The binder covers a patch of short strands and loops, mixing aromatic and charged side chains, on a carboxypeptidase regulatory-like domain-containing protein from Pirellulaceae. Nothing here is measured: every structure and binding effect is a prediction.

Target: MKTVIPSWIVPALLLLGLTGCGSGNSGTVSGTLTVDGEPSGGYFVYFEPTDGNAEAVGGAVADGSYSLTYGRGSTQIPVGEYRVYVTPTDLIDNVPMPKVKVEADYLNRDKTTLVKKVEAGTNVIDLEIPSRKGK

Starting binder: SLEEIKQLIKNIKFFIKDTKDFFKMVAKNAKRIKKAAEKVKKGKDPKKDLQDLKDLMRRVERKTRFAAGMLKRTARAIKEQYLEILRKLLQ

The two are predicted to dock like this:
């Protein structure tokens, strides 16, 4: 399909205009995901602001390592407190399914006990999650 | 400058592609939900199949919210780039 800039793109860009100035403070976030102490891939990590402020940020876990992105081309994550949960990647992402399943509460934004604080500068945040017994 | 305008247009093209990919994901996930719902109706274990449907819907909701957030933040970055170019042109 040949890509053409449709006329509705101009109005959509204009609708973006109403947010105030952002705060000055942000940081990068990376780290590991371990399940029962072993590095795990096949998960996507979500960091969702606990202050109800918007959509989660996230990143895919590759070979037990992840990093967060904020938007296309940005790795600067706003300072704040985040609820952390994971989900197996689905077929859309073309990433292998995880070999080990995590405890169910960590798949659920409302039940996860992982709360992490992002500060200005470089944040290395390692996530350790128990596996699920008896699938 | 002309280079800034070229970069803006390039970023808009990326945004258009990301938007198309988002709607493809939404369409695929709608099909997955429909299939899971049909399995509940016709399956041999509706209790398990209903739980699978609930789990699928939760995963779909989370992926959709994340992708929408990425689109929103990307669009905001494009707007900021556009406003900076406009500011320079009006000097």
């Amino acid at each position: 399909m040949k890509t053409v800039i449709p006329s509705w793109i101009v109005p959509a860009l204009l609708l973006l205009g109403l947010t105030g100035c952002g705060s000055g403070n942000s940081g990068t976030v990376s780290g590991t995901l371990t399940v029962d102490g072993e590095p795990s891939g096949g998960y996507f990590v979500y960091f969702e602001p606990t202050d109800g402020n918007a959509e989660a940020v996230g990143g895919a876990v590759a070979d037990g390592s992840y990093s967060l992105t904020y938007g296309r081309g940005s790795t600067q994550i706003p300072v704040g407190e985040y609820r952390v949960y994971v989900t197996p990647t689905d077929l859309i992402d073309n990433v292998p399914m995880p070999k080990v399943k995590v405890e169910a509460d960590y798949l659920n934004r409302d039940k996860t006990t992982l709360v992490k604080k992002v500060e200005a500068g470089t944040n290395v945040i390692d996530l350790e999650i128990p596996s699920r017994k008896g699938k | 400058s002309l280079e800034e305008i070229k970069q803006l247009i390039k970023n808009i093209k990326f945004f258009i592609k990301d938007t198309k990919d988002f709607f493809k994901m939404v369409a695929k996930n709608a099909k997955r939900i429909k299939k899971a719902a049909e399995k509940v109706k016709k399956g041999k274990d509706p209790k398990k199949d209903l739980q699978d449907l609930k789990d699928l819907m939760r995963r779909v909701e989370r992926k959709t919210r994340f992708a929408a957030g990425m689109l929103k933040r990307t669009a905001r970055a494009i707007k900021e780039q556009y406003l900076e170019i406009l500011r320079k042109l009006l000097q």

Each mutation is made in the template, the best binder so far.

## Trial 1: Ile16

Problem: Ile16, in the binder's first helix, makes no steady target contact. What verdict would you give p.Ile16Leu?

Solution: Neutral; predicted binding is flat. Leucine finds no steady partner either, so the template stays.

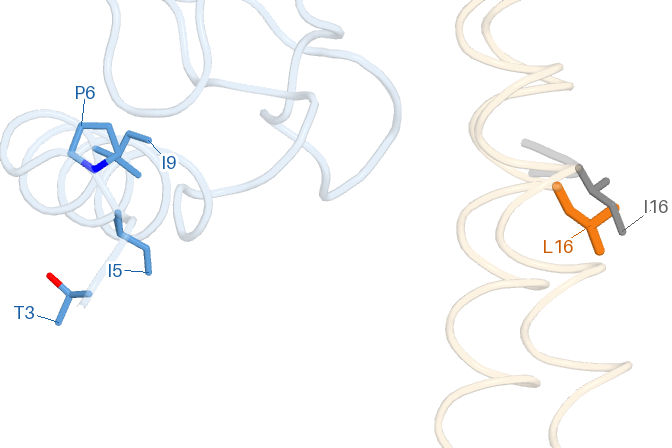
p.Ile16Leu near target Ile5, Pro6 and Ile9, with the old side chain gray, the new orange and the target blue. Throughout, dashed lines are the polar contacts of just the one model drawn; the text goes by what most predictions agree on, which may be fewer bonds.

## Trial 2: Phe66

Problem: In the second helix, Phe66 rests against target Phe44, Tyr46, Val57 and Gly58. How would p.Phe66Ala change the interaction?

Solution: It is predicted to weaken it. The variant cannot be placed reliably, but a methyl group probably leaves this hydrophobic patch uncovered.

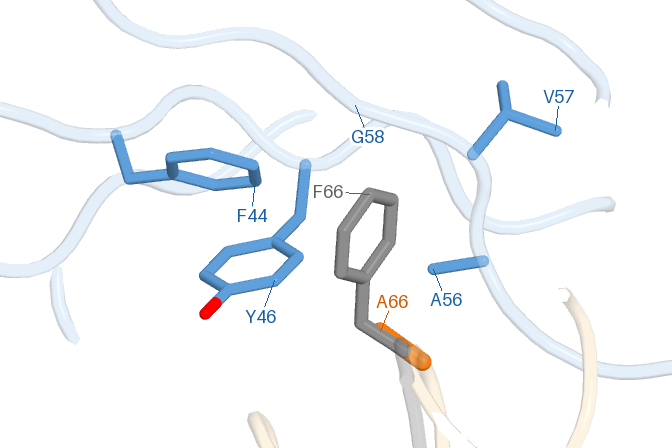
p.Phe66Ala laid onto the earlier pose, with target Phe44, Tyr46 and Val57.

## Trial 3: Lys63

Problem: Lys63, on the same helix, forms a salt bridge with target Asp93. Any binding benefit from p.Lys63Tyr?

Solution: Yes, a large predicted benefit, making this the template. The binder shifts, with Tyr63 lying against target Phe44 and Ile92 and its backbone hydrogen-bonding to Tyr46. Binder Val60 reaches target Leu91, and binder Lys28 takes over Asp93. Burying a ring probably outweighs the original charge pair.

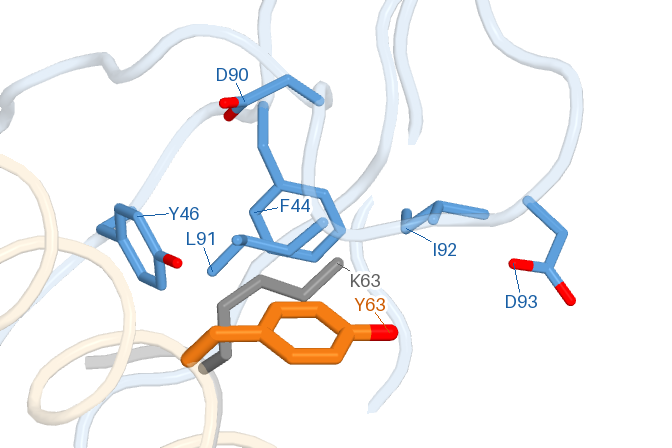
p.Lys63Tyr with target Phe44, Tyr46, Ile92 and Asp93.

## Trial 4: Arg73

Problem: Second-helix Arg73 leans on target Tyr70 and hydrogen-bonds to its backbone. What is your verdict on p.Arg73Glu?

Solution: Strongly unfavourable; predicted binding drops, and no trustworthy pose emerges. Glutamate cannot donate hydrogen bonds to backbone carbonyls, and nearby target Glu55 may repel it.

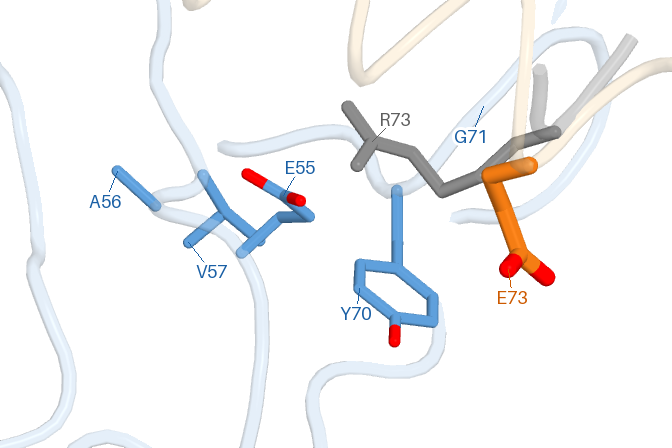
p.Arg73Glu with target Glu55, Ala56 and Tyr70.

## Trial 5: Asp18

Problem: First-helix Asp18 forms a salt bridge with target Arg72. How would p.Asp18Glu change the interaction?

Solution: It would greatly weaken predicted binding. Glu18 abandons the bridge for target Trp8, while binder Arg62 and Tyr63 lose contacts with target Tyr46. The charge is unchanged, so length seems to matter.

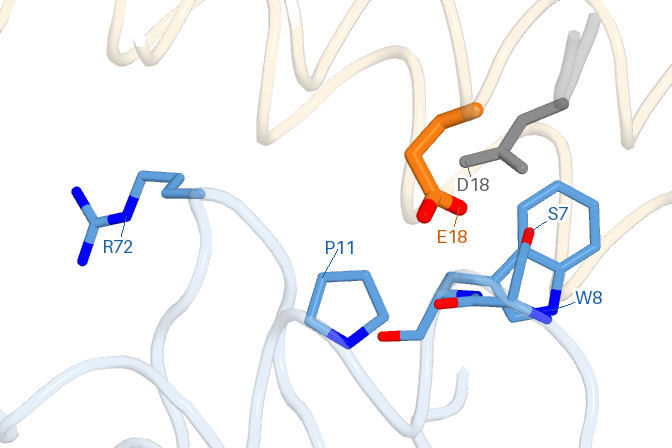
p.Asp18Glu with target Trp8 and Arg72.

## Trial 6: Gly69

Problem: Second-helix Gly69 only grazes target Glu55. Any benefit from p.Gly69Arg?

Solution: None; it is a major predicted liability. Arg69 meets target Glu55 without a salt bridge. Binder Arg73 gains bonds, but binder Arg32 and Arg62 lose contacts. The added bulk may unseat the binder, though the contacts leave this unclear.

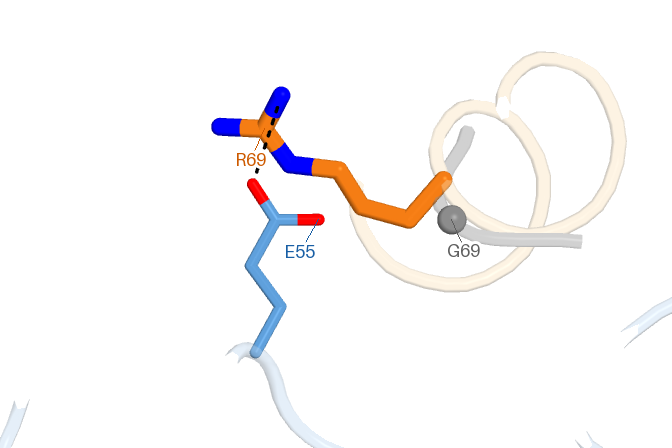
p.Gly69Arg with target Glu55.

## Trial 7: Met70

Problem: Second-helix Met70 lies along the target loop of Thr69, Tyr70 and Gly71. What verdict would you give p.Met70Gln?

Solution: Favourable; predicted binding rises, and the template keeps the mutation. Gln70 hydrogen-bonds to target Thr69 and the backbones of Thr69 and Gly71. Binder Arg73 moves its bonding to the backbones of target Glu55 and Ala56. An amide of similar length apparently satisfies polar loop atoms that methionine merely covers.

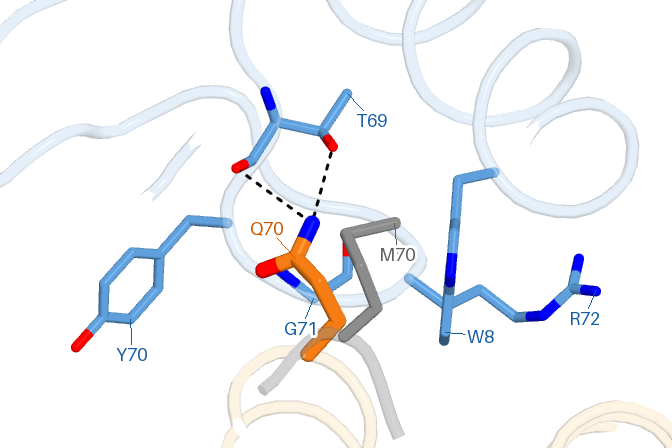
p.Met70Gln with target Thr69, Tyr70 and Gly71.

## Trial 8: Asp18

Problem: How would p.Asp18Met alter the interaction, given the aspartate's pairing with target Arg72?

Solution: It is expected to weaken it sharply. Met18 scarcely reaches target Arg72, and binder Gln70 loses part of its hold on the loop. Losing the charge pair probably loosens neighbouring contacts too.

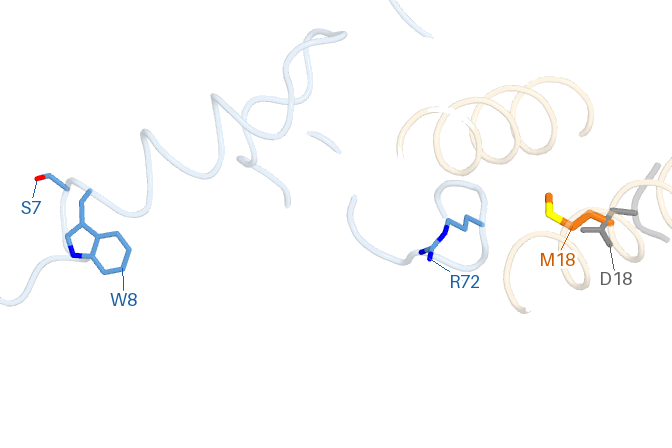
p.Asp18Met with target Trp8 and Arg72.

## Trial 9: Phe14

Problem: First-helix Phe14 rests on target Arg72. Any benefit from p.Phe14Tyr?

Solution: No predicted benefit, no harm. Tyrosine keeps the same contact, and its hydroxyl seems to add nothing. The template retains phenylalanine.

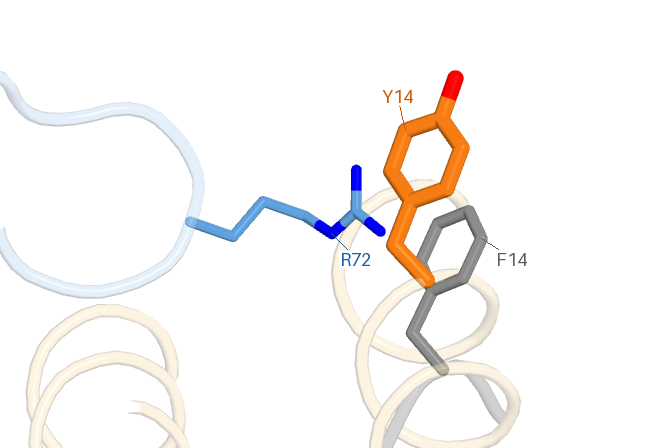
p.Phe14Tyr with target Arg72.

## Trial 10: Gln70

Problem: Binder Gln70 hydrogen-bonds to target Thr69 and Gly71. What is your verdict on p.Gln70Ser?

Solution: Very unfavourable; modelled binding falls steeply. Ser70 only brushes the loop and makes none of those bonds. Serine is polar but probably too short.

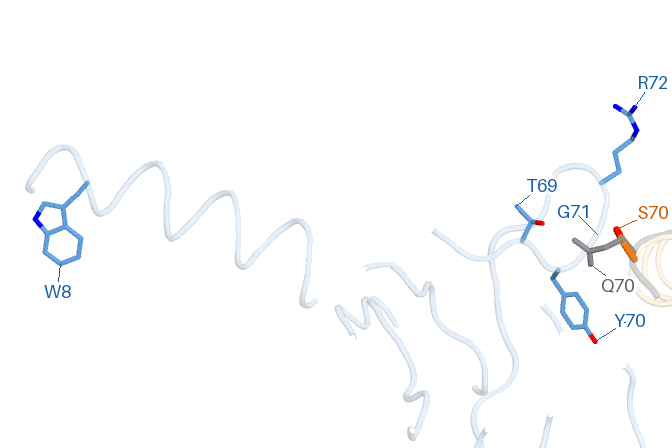
p.Gln70Ser with target Thr69, Gly71 and Arg72.

## Trial 11: Asp18

Problem: What would p.Asp18Tyr, replacing the salt-bridge partner of target Arg72, do to the interaction?

Solution: It would weaken predicted binding. Tyr18 lies against target Arg72, which may soften the loss compared with methionine, but a neutral ring cannot supply the charge pair.

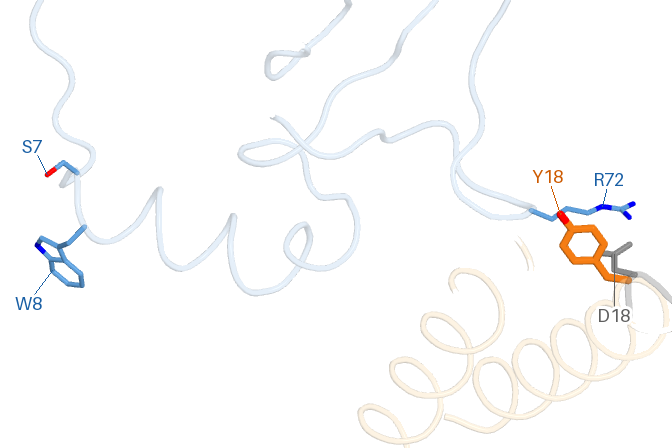
p.Asp18Tyr with target Trp8 and Arg72.

## Trial 12: Tyr63

Problem: Binder Tyr63 contacts target Phe44, Ile92 and Tyr46. Any benefit from p.Tyr63Val?

Solution: None; it is a predicted liability. Val63 just skims target Tyr46 and Leu91, and binder Val60 loses Leu91. Hydrophobicity without the ring's reach seems insufficient.

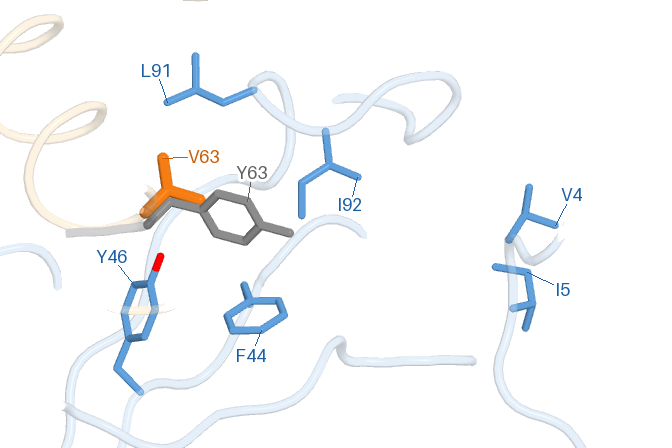
p.Tyr63Val with target Phe44, Tyr46, Leu91 and Ile92.

## Trial 13: Lys72

Problem: Second-helix Lys72 forms a salt bridge with target Glu55. How would you judge p.Lys72Asn?

Solution: Unfavourable; computed binding goes down. Asn72 hardly contacts target Glu55, probably because it is short and uncharged. Binder Tyr63 also slips off target Ile92.

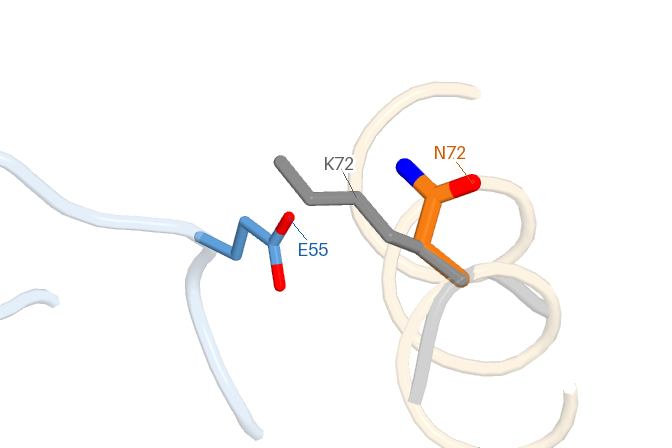
p.Lys72Asn with target Glu55.

## Trial 14: Phe14

Problem: Binder Phe14 still sits against target Arg72. How would p.Phe14Leu change the interaction?

Solution: It likely wouldn't, by prediction. Leucine makes the same contact, suggesting that a ring is optional here. The template is unchanged.

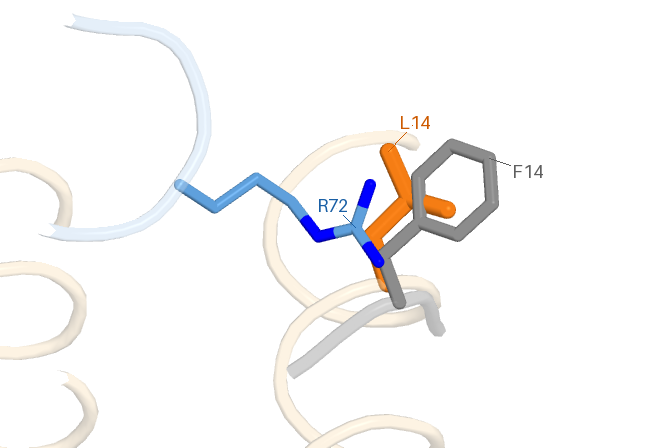
p.Phe14Leu with target Arg72.

## Trial 15: Asp18

Problem: Is there any benefit from p.Asp18Lys, at the position paired with target Arg72?

Solution: None; the predicted cost is large. Lys18 has no lasting target contact, the binder shifts, and its Gln70 stops resting on target Gly71. Repulsion from target Arg72 plausibly compounds the lost bridge.

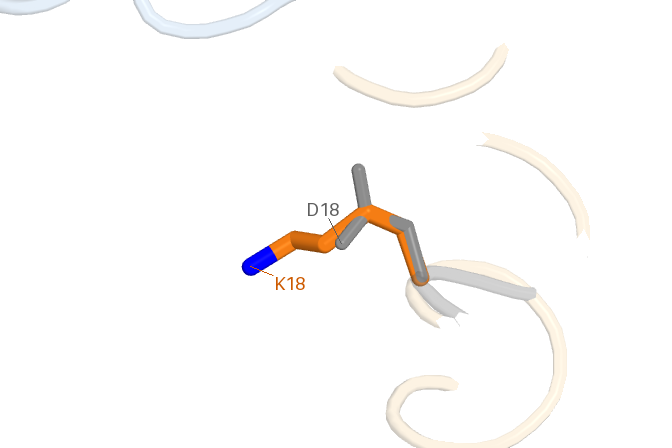
p.Asp18Lys, with the old binder laid onto the new pose and no target residue close enough to draw.

## Trial 16: Arg62

Problem: Second-helix Arg62 touches target Tyr46, Tyr85 and Arg109, close to the last one's positive charge. What verdict would you give p.Arg62Gln?

Solution: Favourable; predicted binding goes up, giving a new template. Gln62 stays against target Tyr85 and Arg109 and hydrogen-bonds to the backbones of Leu107 and Arg109. Binder Arg58, Arg59 and Tyr63 also gain contacts. The neutral amide probably relieves repulsion while bonding to the loop.

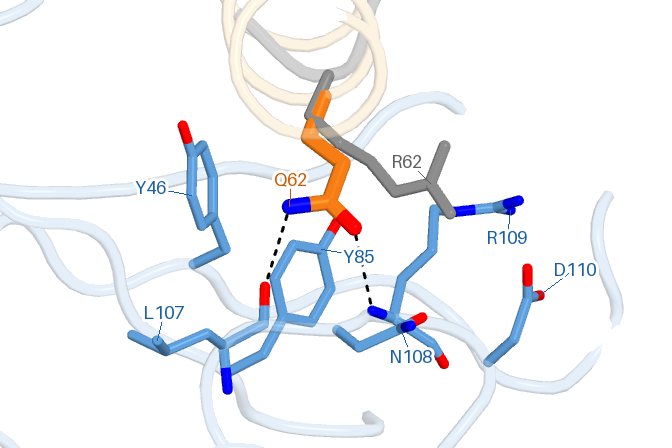
p.Arg62Gln with target Tyr85, Leu107 and Arg109.

## Trial 17: Arg73

Problem: Binder Arg73 now rests on target Tyr70 and bonds to the backbones of Glu55 and Ala56. How would p.Arg73Lys change the interaction?

Solution: It is predicted to weaken it. Lys73 keeps target Tyr70 but loses the hydrogen bonds. Charge alone apparently cannot replace arginine's broad, multi-donor guanidinium group.

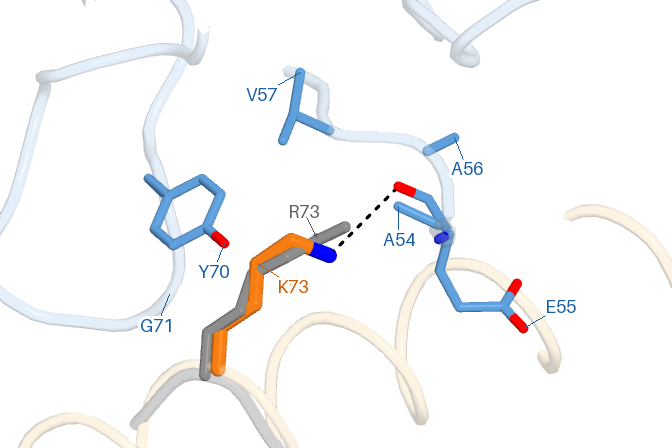
p.Arg73Lys with target Glu55, Ala56 and Tyr70.

## Trial 18: Arg73

Problem: Any benefit from p.Arg73Tyr, at this same site beside target Glu55, Ala56 and Tyr70?

Solution: None; it is a severe predicted liability. Tyr73 lies on target Tyr70 and Gly71 without the backbone bonds. The binder shifts, and its Gln70 loses its bonds to target Thr69. The ring may crowd the loop that glutamine holds.

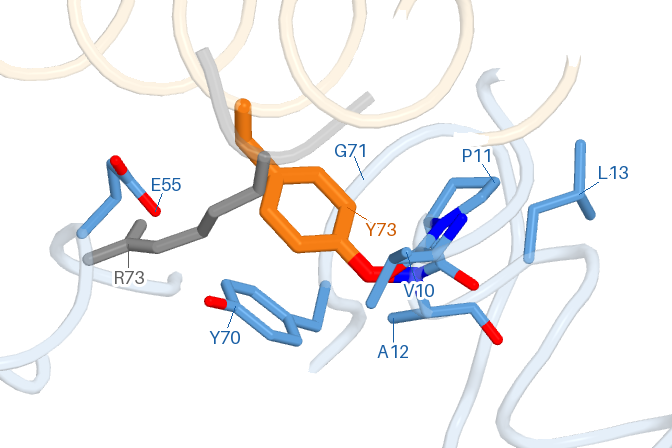
p.Arg73Tyr with target Glu55, Tyr70 and Gly71.

## What the predictions favor

The best design carries p.Lys63Tyr, p.Met70Gln and p.Arg62Gln. It has a confidently modelled interface and far better predicted binding than the start.

Final binder: SLEEIKQLIKNIKFFIKDTKDFFKMVAKNAKRIKKAAEKVKKGKDPKKDLQDLKDLMRRVEQYTRFAAGQLKRTARAIKEQYLEILRKLLQ

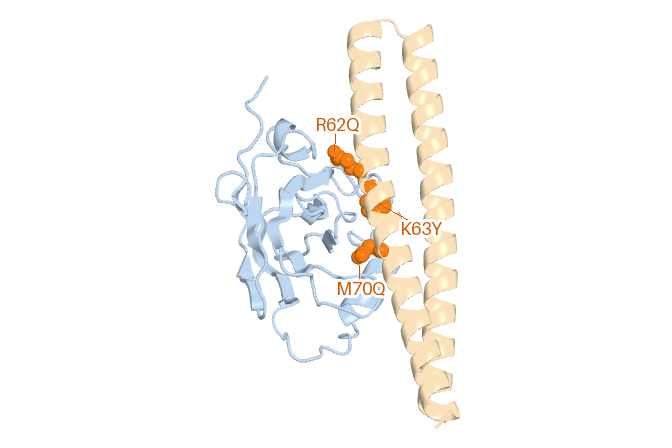
The final complex, with the target pale blue, the binder pale orange and side chains that differ from the start as orange spheres.

The predictions favor aromatic rings at binder positions 63 and 66, covering the target's hydrophobic patch around Phe44 and Tyr46. They favor glutamine at 62 and 70, where a long, neutral amide can bond to target loop backbones.

Among charged binder residues, they favor Asp18 opposite target Arg72, Lys72 opposite target Glu55, and Arg73 against the backbones of target Glu55 and Ala56. Even glutamate at 18 or lysine at 73 lowers predicted binding. Binder position 14 accepts phenylalanine, tyrosine or leucine, and 16 accepts isoleucine or leucine.

The models argue against small side chains at binder positions 63, 66 and 70, arginine at 62 or 69, and reversed charges at 18 or 73.